# Fitting a nanobody to an ATG1-like MIT domain

How does a binder grip a helical surface where oily methionines and leucines lie among charged and polar side chains? It must cover the former without stranding the latter away from water. That is the problem posed by this ATG1-like MIT domain-containing protein from Caenorhabditis.

Target: MAVISAERIMYRHAIELCQAAALDELFGNPHLCSQRYQTAYMMLHTLAEQVNCDQDKTVLTRYKVAVEKRLRILERQGFVAAVNT

Starting nanobody: QVQLVESGGGLVQAGGSLRLSCAVSGRTSSINQMGWFRQAPGKEREFVATIFVNIGITLYADSVKGRFTISRDTAKNMVFLQMNSLKIEDTALYYCAVSSLRFVPARESFEVSQYWGQGTQVTVSS

Folding the sequences together gives this model.
């Protein structure tokens, strides 16, 4: 029986946050979109530091960079606010 | 900017429990993640536990899973570490840390900034 690690669960949550953020942007909720992408960025950043496999680190870093690209767009539009507002 | 004050450390017998607290003050509105690290004499500082502020998801080092629990009090900007079933190997200086994600205009990129407390000593005796 395979055991799902806490890292795999956290990865799934990070991806789900990215999917939710994309919907937030589509439906006109850019501040919530920004909040969710910031959280996903931090989760991916933490995972990339904690995993031991170089291939996993590469995948996580690529997702982190993709999330950062979305955050830069939101920042230009004035929607990157403090996470705890 | 951000000040962190740990408390709750002390001497405890193996098998015992302690609860660490960290009070976070200053510019707290941008904090994305809170956590605990530890450093035993002669060893590198190591990750213990973290919590992501907006979603409440936690991650633990393998060595503490099932024994330690991180939690926070949103209203008071506090983070806690409940440590149960303590072992002699858990003896260390425990640090509270918080991380924020900030945009750096000159680089047109985001950077993770991390802020640290001074630490609280936990000593586990047989």
């Amino acid at each position: 029986m395979a055991v799902i690690s806490a890292e795999r669960i956290m990865y799934r949550h990070a991806i789900e946050l990215c999917q939710a953020a994309a919907l937030d942007e589509l439906f006109g909720n850019p501040h919530l979109c920004s909040q969710r992408y910031q959280t996903a960025y931090m989760m991916l950043h933490t995972l990339a530091e904690q995993v031991n496999c170089d291939q996993d680190k590469t995948v996580l870093t690529r997702y982190k960079v993709a999330v950062e690209k979305r955050l830069r767009i939101l920042e230009r539009q004035g929607f990157v606010a403090a996470v705890n507002t | 900017q951000v000040q962190l004050v740990e408390s709750g450390g002390g001497l405890v017998q193996a098998g015992g429990s302690l609860r660490l607290s960290c009070a976070v003050s200053g510019r707290t509105s941008s904090i994305n993640q809170m956590g605990w690290f530890r450093q035993a004499p002669g060893k590198e500082r190591e990750f213990v536990a973290t919590i992501f502020v907006n979603i409440g998801i936690t991650l633990y080092a393998d060595s503490v899973k099932g024994r330690f629990t991180i939690s926070r009090d949103t209203a008071k900007n506090m983070v806690f570490l409940q440590m149960n079933s303590l072992k002699i190997e858990d003896t260390a200086l425990y640090y509270c840390a918080v991380s924020s994600l900030r945009f750096v205009p000159a680089r047109e990129s985001f950077e993770v900034s991390q802020y640290w407390g001074q630490g609280t000593q936990v000593t586990v005796s047989s």

Every structure and binding effect here is predicted, and none is measured. Residues are numbered sequentially along each chain, without an antibody numbering scheme. Each mutant carries one replacement in the nanobody and is compared with the parent sequence, the best design so far.

## Asparagine in place of Val53

Problem: Does asparagine in place of Val53, in CDR2, improve affinity?

Solution: No, predicted affinity drops sharply. Val53 has no lasting contact with the target, yet the mutant cannot be placed reliably. Contacts leave this unexplained; perhaps valine supports the loop's shape. The parent sequence stays.

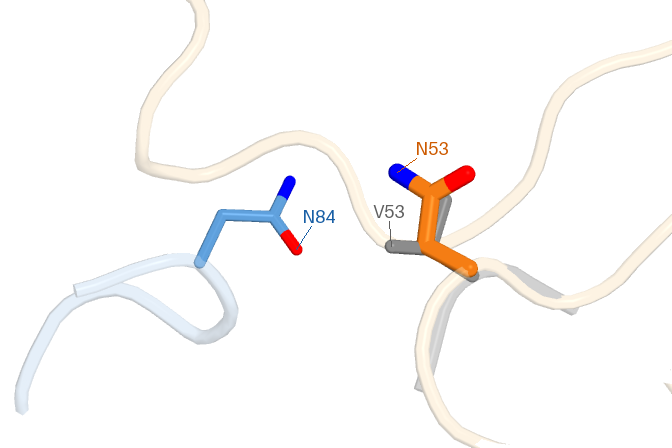
Asparagine (orange) in place of Val53 (gray), laid onto the parent's pose, with target Asn84 (blue). These views use one predicted model apiece and draw its polar contacts as dashes; the text follows the consensus of the predictions, so the two can differ.

## Valine in place of Ile31

Problem: Which way does valine in place of Ile31, in CDR1, shift affinity?

Solution: Downward; affinity likely falls steeply. Ile31 does not consistently touch the target, but removing one methylene leaves the binding geometry uncertain. An internal packing role is possible, though the contacts cannot say. Isoleucine is kept.

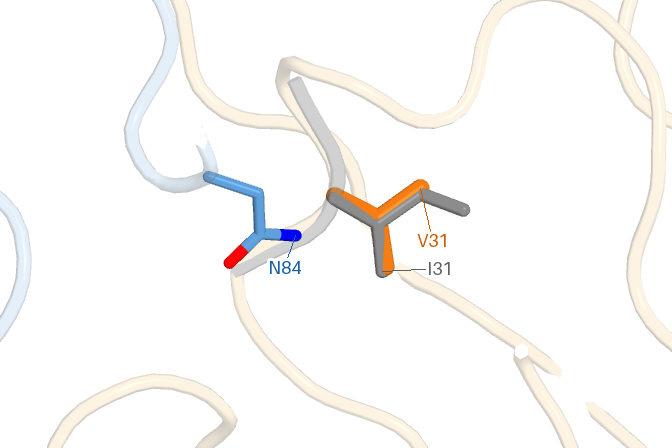
Valine in place of Ile31, laid onto the parent's pose, with target Asn84.

## Arginine in place of Gln114

Problem: Summarise the binding consequence of arginine in place of Gln114, in CDR3.

Solution: Enhanced predicted binding. Glutamine has no regular partner, whereas the longer, positive arginine forms a salt bridge with target Glu49. This seemingly outweighs a lost contact between binder Leu59 and target Glu7. The mutant becomes the parent sequence.

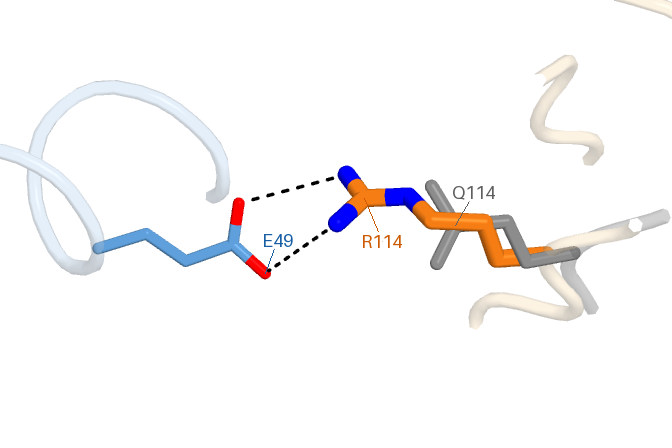
Arginine in place of Gln114, with target Glu49.

## Phenylalanine in place of Asn32

Problem: What is the expected effect of phenylalanine in place of Asn32, in CDR1?

Solution: It is expected to diminish binding. Asparagine rests against target Met42 and Val83; the ring keeps Met42 but trades Val83 for Gln38. Binder Ser29 also loses its backbone hydrogen bond to target Asn84, suggesting that bulk here displaces the target's loop. Asn32 remains.

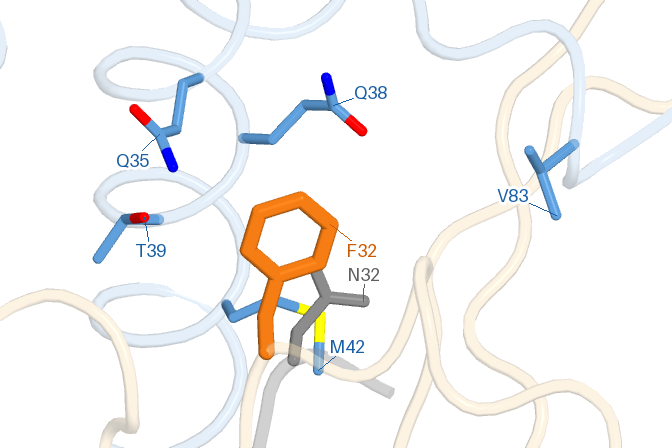
Phenylalanine in place of Asn32, with target Gln35, Gln38, Thr39, Met42 and Val83.

## Histidine in place of Phe110

Problem: Does histidine in place of Phe110, in CDR3, improve affinity?

Solution: No, predicted affinity is about steady. Phenylalanine lies against target Glu68, Leu71, Arg72 and Val80, with a backbone hydrogen bond to Glu68. Histidine keeps that bond and touches Glu68, Leu71 and Glu75, adding a side-chain hydrogen bond to Glu68. New polar contact may offset lost nonpolar cover. Phe110 stays.

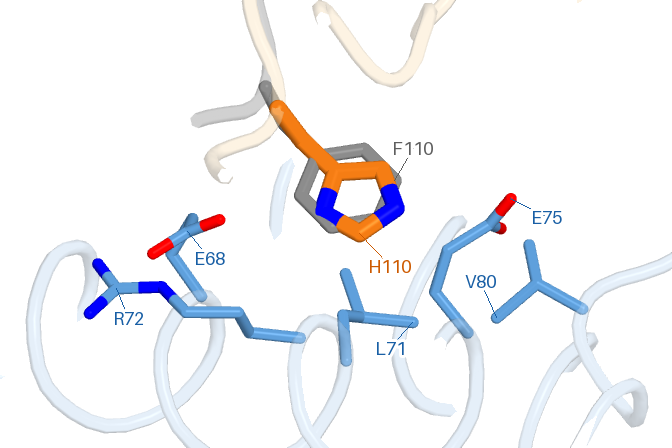
Histidine in place of Phe110, with target Glu68, Leu71, Arg72, Glu75 and Val80.

## Valine in place of Thr50

Problem: Predict how valine in place of Thr50, in CDR2, shifts affinity.

Solution: In neither direction; affinity is likely about unchanged. These similarly shaped side chains both just graze target Thr46, so the hydroxyl seems to matter little. Contacts gained elsewhere, with target Met42 and Glu7, bring no clear benefit. The parent sequence stands.

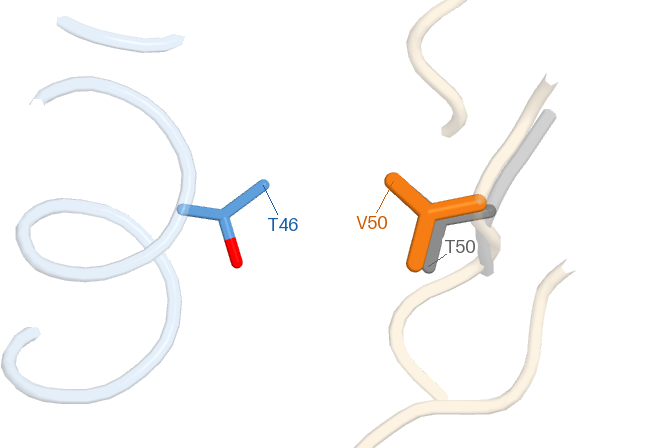
Valine in place of Thr50, with target Thr46.

## Leucine in place of Asn54

Problem: Summarise what leucine in place of Asn54, in CDR2, does to binding.

Solution: Binding is predicted to strengthen. Asparagine touches only target Gln35, while leucine also reaches Arg36 and Thr39. Even polar residues have carbon-rich portions, which leucine can plausibly cover. Binder Ile55 gains target Met43, although binder Asn32 loses target Val83. Leu54 is carried forward.

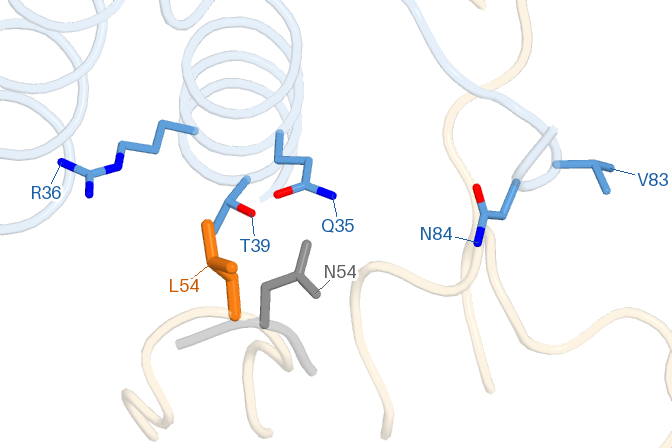
Leucine in place of Asn54, with target Gln35, Arg36, Thr39, Val83 and Asn84.

## Lysine in place of Phe110

Problem: What effect is expected from lysine in place of Phe110, in CDR3?

Solution: Binding is expected to diminish greatly. The ring's contacts with target Glu68, Leu71, Arg72 and Val80 give way to a complex with no dependable arrangement. Despite the nearby glutamates, a flexible, charged chain apparently cannot substitute for a flat ring. Phe110 is retained.

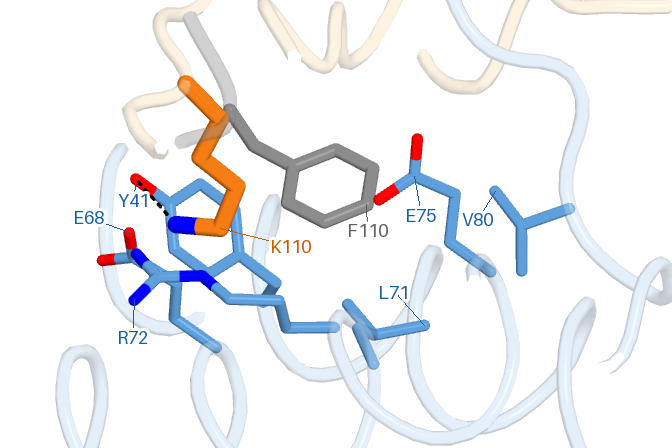
Lysine in place of Phe110, with target Tyr41, Glu68, Leu71, Arg72, Glu75 and Val80.

## Tryptophan in place of Asn32

Problem: Does tryptophan in place of Asn32, in CDR1, improve affinity?

Solution: No, predicted affinity drops severely. Asparagine sits against target Met42, but with tryptophan no trustworthy placement emerges. Taken with phenylalanine's milder loss, this suggests limited room, with the larger ring fitting worse. Asn32 stays.

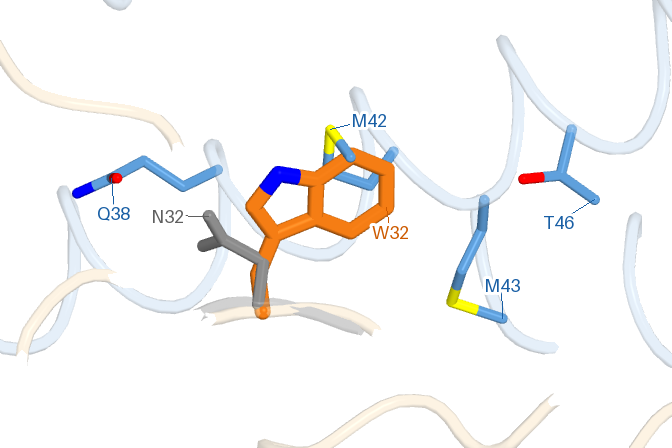
Tryptophan in place of Asn32, laid onto the parent's pose, with target Gln38, Met42, Met43 and Thr46.

## Leucine in place of Phe52

Problem: Predict the direction of the affinity shift for leucine in place of Phe52, in CDR2.

Solution: Downward, and likely by a lot. Phenylalanine spans target Met10, Met42, Met43 and Thr46; leucine reaches only Met10 and Met43. Binder Leu54 and Ile55 lose contacts too, so an underfilled patch may unsettle the whole loop. Phe52 is kept.

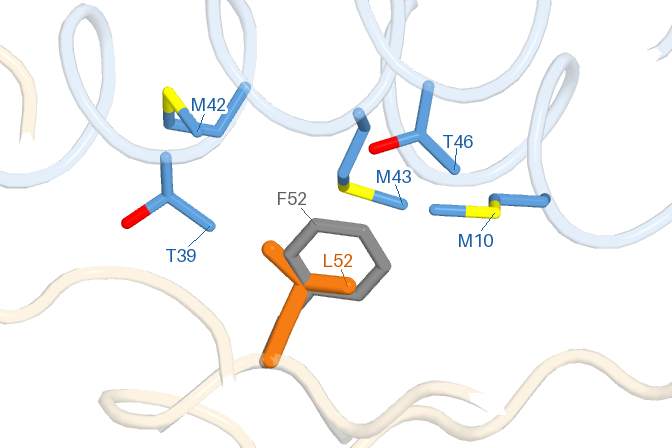
Leucine in place of Phe52, with target Met10, Thr39, Met42, Met43 and Thr46.

## Tyrosine in place of Phe52

Problem: Summarise the binding consequence of tyrosine in place of Phe52, in CDR2.

Solution: Greatly reduced predicted binding. Where phenylalanine nestles among the target's methionines, tyrosine yields no convincing complex. Its hydroxyl may be crowded or buried without a partner. With leucine also faring poorly, the patch seems selective for both size and nonpolar character. The parent sequence is unchanged.

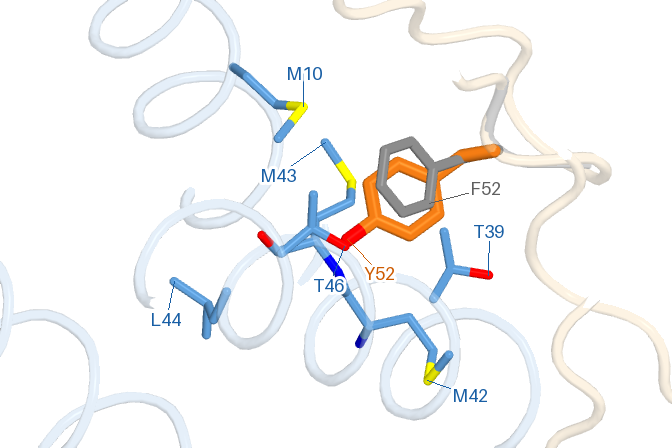
Tyrosine in place of Phe52, laid onto the parent's pose, with target Met10, Thr39, Met42, Met43, Leu44 and Thr46.

## Asparagine in place of Phe110

Problem: What should asparagine in place of Phe110, in CDR3, do to binding?

Solution: It is expected to diminish binding substantially. Asparagine keeps the backbone bond and contact with target Glu68 but gives up Leu71, Arg72 and Val80. Binder Phe103 picks up target Arg72, and binder Asn32 bonds to target Gln38, apparently without making up for the ring. Phe110 remains.

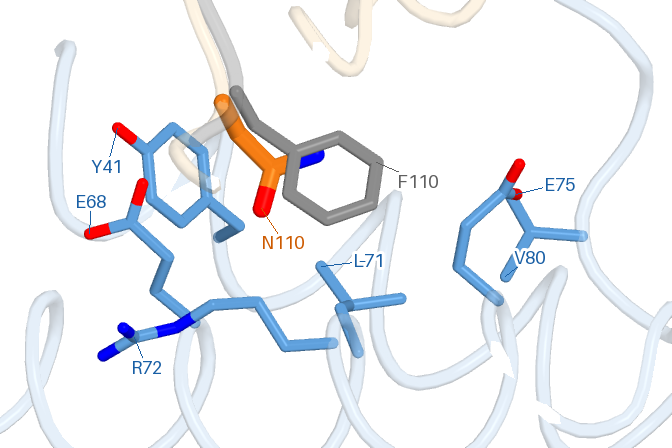
Asparagine in place of Phe110, with target Tyr41, Glu68, Leu71, Arg72, Glu75 and Val80.

## Serine in place of Phe110

Problem: Does serine in place of Phe110, in CDR3, improve affinity?

Solution: No, predicted affinity drops, though less than with asparagine. Serine likewise retains only target Glu68, but adds a side-chain hydrogen bond to it. Meanwhile, binder Phe103 takes over target Leu71, Arg72 and Val80. Both changes may soften the loss. Phe110 stays.

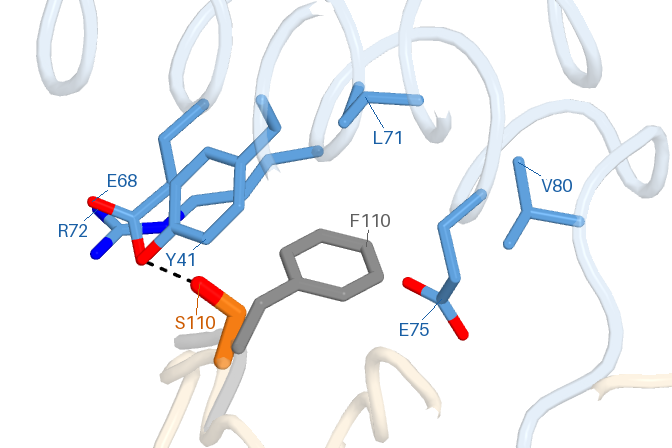
Serine in place of Phe110, with target Tyr41, Glu68, Leu71, Arg72, Glu75 and Val80.

## Glutamate in place of Gln33

Problem: Which way does glutamate in place of Gln33, in CDR1, move affinity?

Solution: Upward; affinity likely rises. Both residues hydrogen-bond to target Thr46, so the local contact alone does not explain the gain. A carboxylate may accept that bond more strongly, or the benefit may lie elsewhere: binder Thr28 and Arg72 now bond to target Asn84, and binder Asn32 regains target Val83, although binder Ile57 loses target Met10. Glu33 joins the parent sequence.

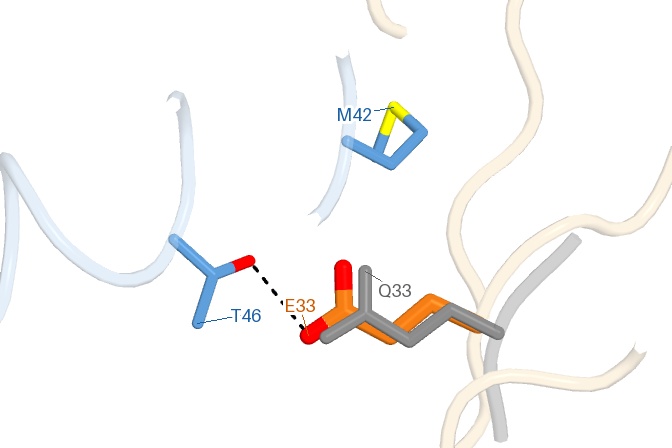
Glutamate in place of Gln33, with target Met42 and Thr46.

## Glutamine in place of Thr28

Problem: Summarise how glutamine in place of Thr28, in CDR1, affects binding.

Solution: Reduced predicted binding. Threonine's backbone bonds to target Asn84, whereas glutamine makes no persistent contact. Binder Ser29, Arg72 and Asn77 lose their bonds to that residue too. The branched threonine may hold the backbone in a shape that suits this network. Thr28 is kept.

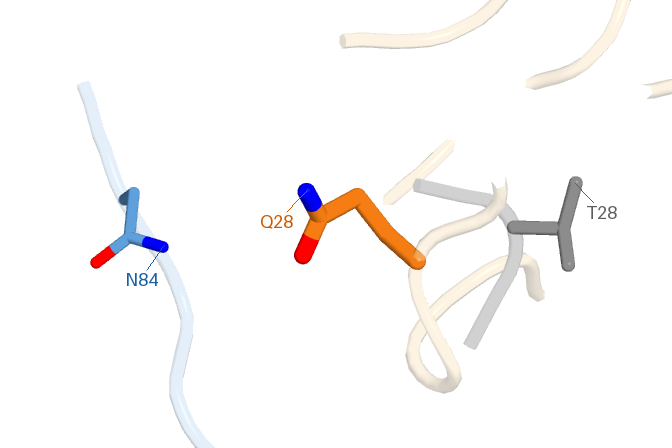
Glutamine in place of Thr28, with target Asn84.

## Asparagine in place of Leu54

Problem: What is the expected effect of asparagine in place of Leu54, in CDR2?

Solution: It is expected to diminish binding greatly. Leucine now covers target Gln35, Arg36, Thr39 and Val83, while asparagine offers only a hydrogen bond to Thr39. Binder Thr28 and Ser29 release target Asn84, and binder Ile55 loses target Met43. As in the forward replacement, nonpolar cover appears to serve better here. Leu54 stays.

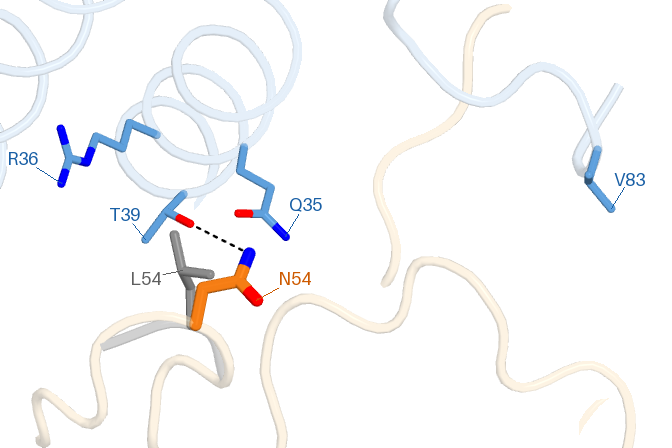
Asparagine in place of Leu54, with target Gln35, Arg36, Thr39 and Val83.

## The resulting design

The best design overall carries Glu33, Leu54 and Arg114. It is predicted to bind far better than the starting nanobody, with a confidently modelled interface.

Final nanobody: QVQLVESGGGLVQAGGSLRLSCAVSGRTSSINEMGWFRQAPGKEREFVATIFVLIGITLYADSVKGRFTISRDTAKNMVFLQMNSLKIEDTALYYCAVSSLRFVPARESFEVSRYWGQGTQVTVSS

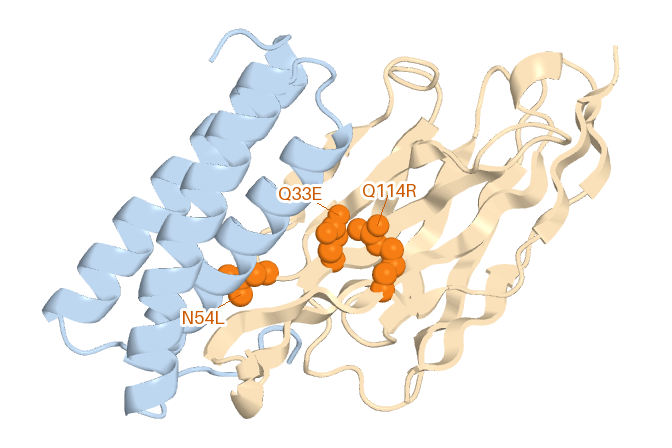
The final complex, with the target pale blue, the binder pale orange and side chains that differ from the start as orange spheres.

## What this target wants from a binder

The predictions favor a nonpolar core: phenylalanine at binder position 52 against target Met10, Met42, Met43 and Thr46, with leucine at 54 beside it. Binder Ile55, Ile57, Leu59, Leu101 and Val112 extend this cover, though they go untested. At binder position 110, near target Glu68 and Leu71, they favor a ring, either phenylalanine or histidine.

Among polar contacts, they favor binder Arg114 opposite target Glu49, binder Glu33 at target Thr46, and binder Thr28 within the network holding target Asn84.

They disfavor large rings at binder position 32, leucine or tyrosine at 52, asparagine at 54, glutamine at 28, and lysine, asparagine or serine at 110. They also favor leaving binder Ile31 and Val53 alone, since even a residue with little target contact can be costly to change.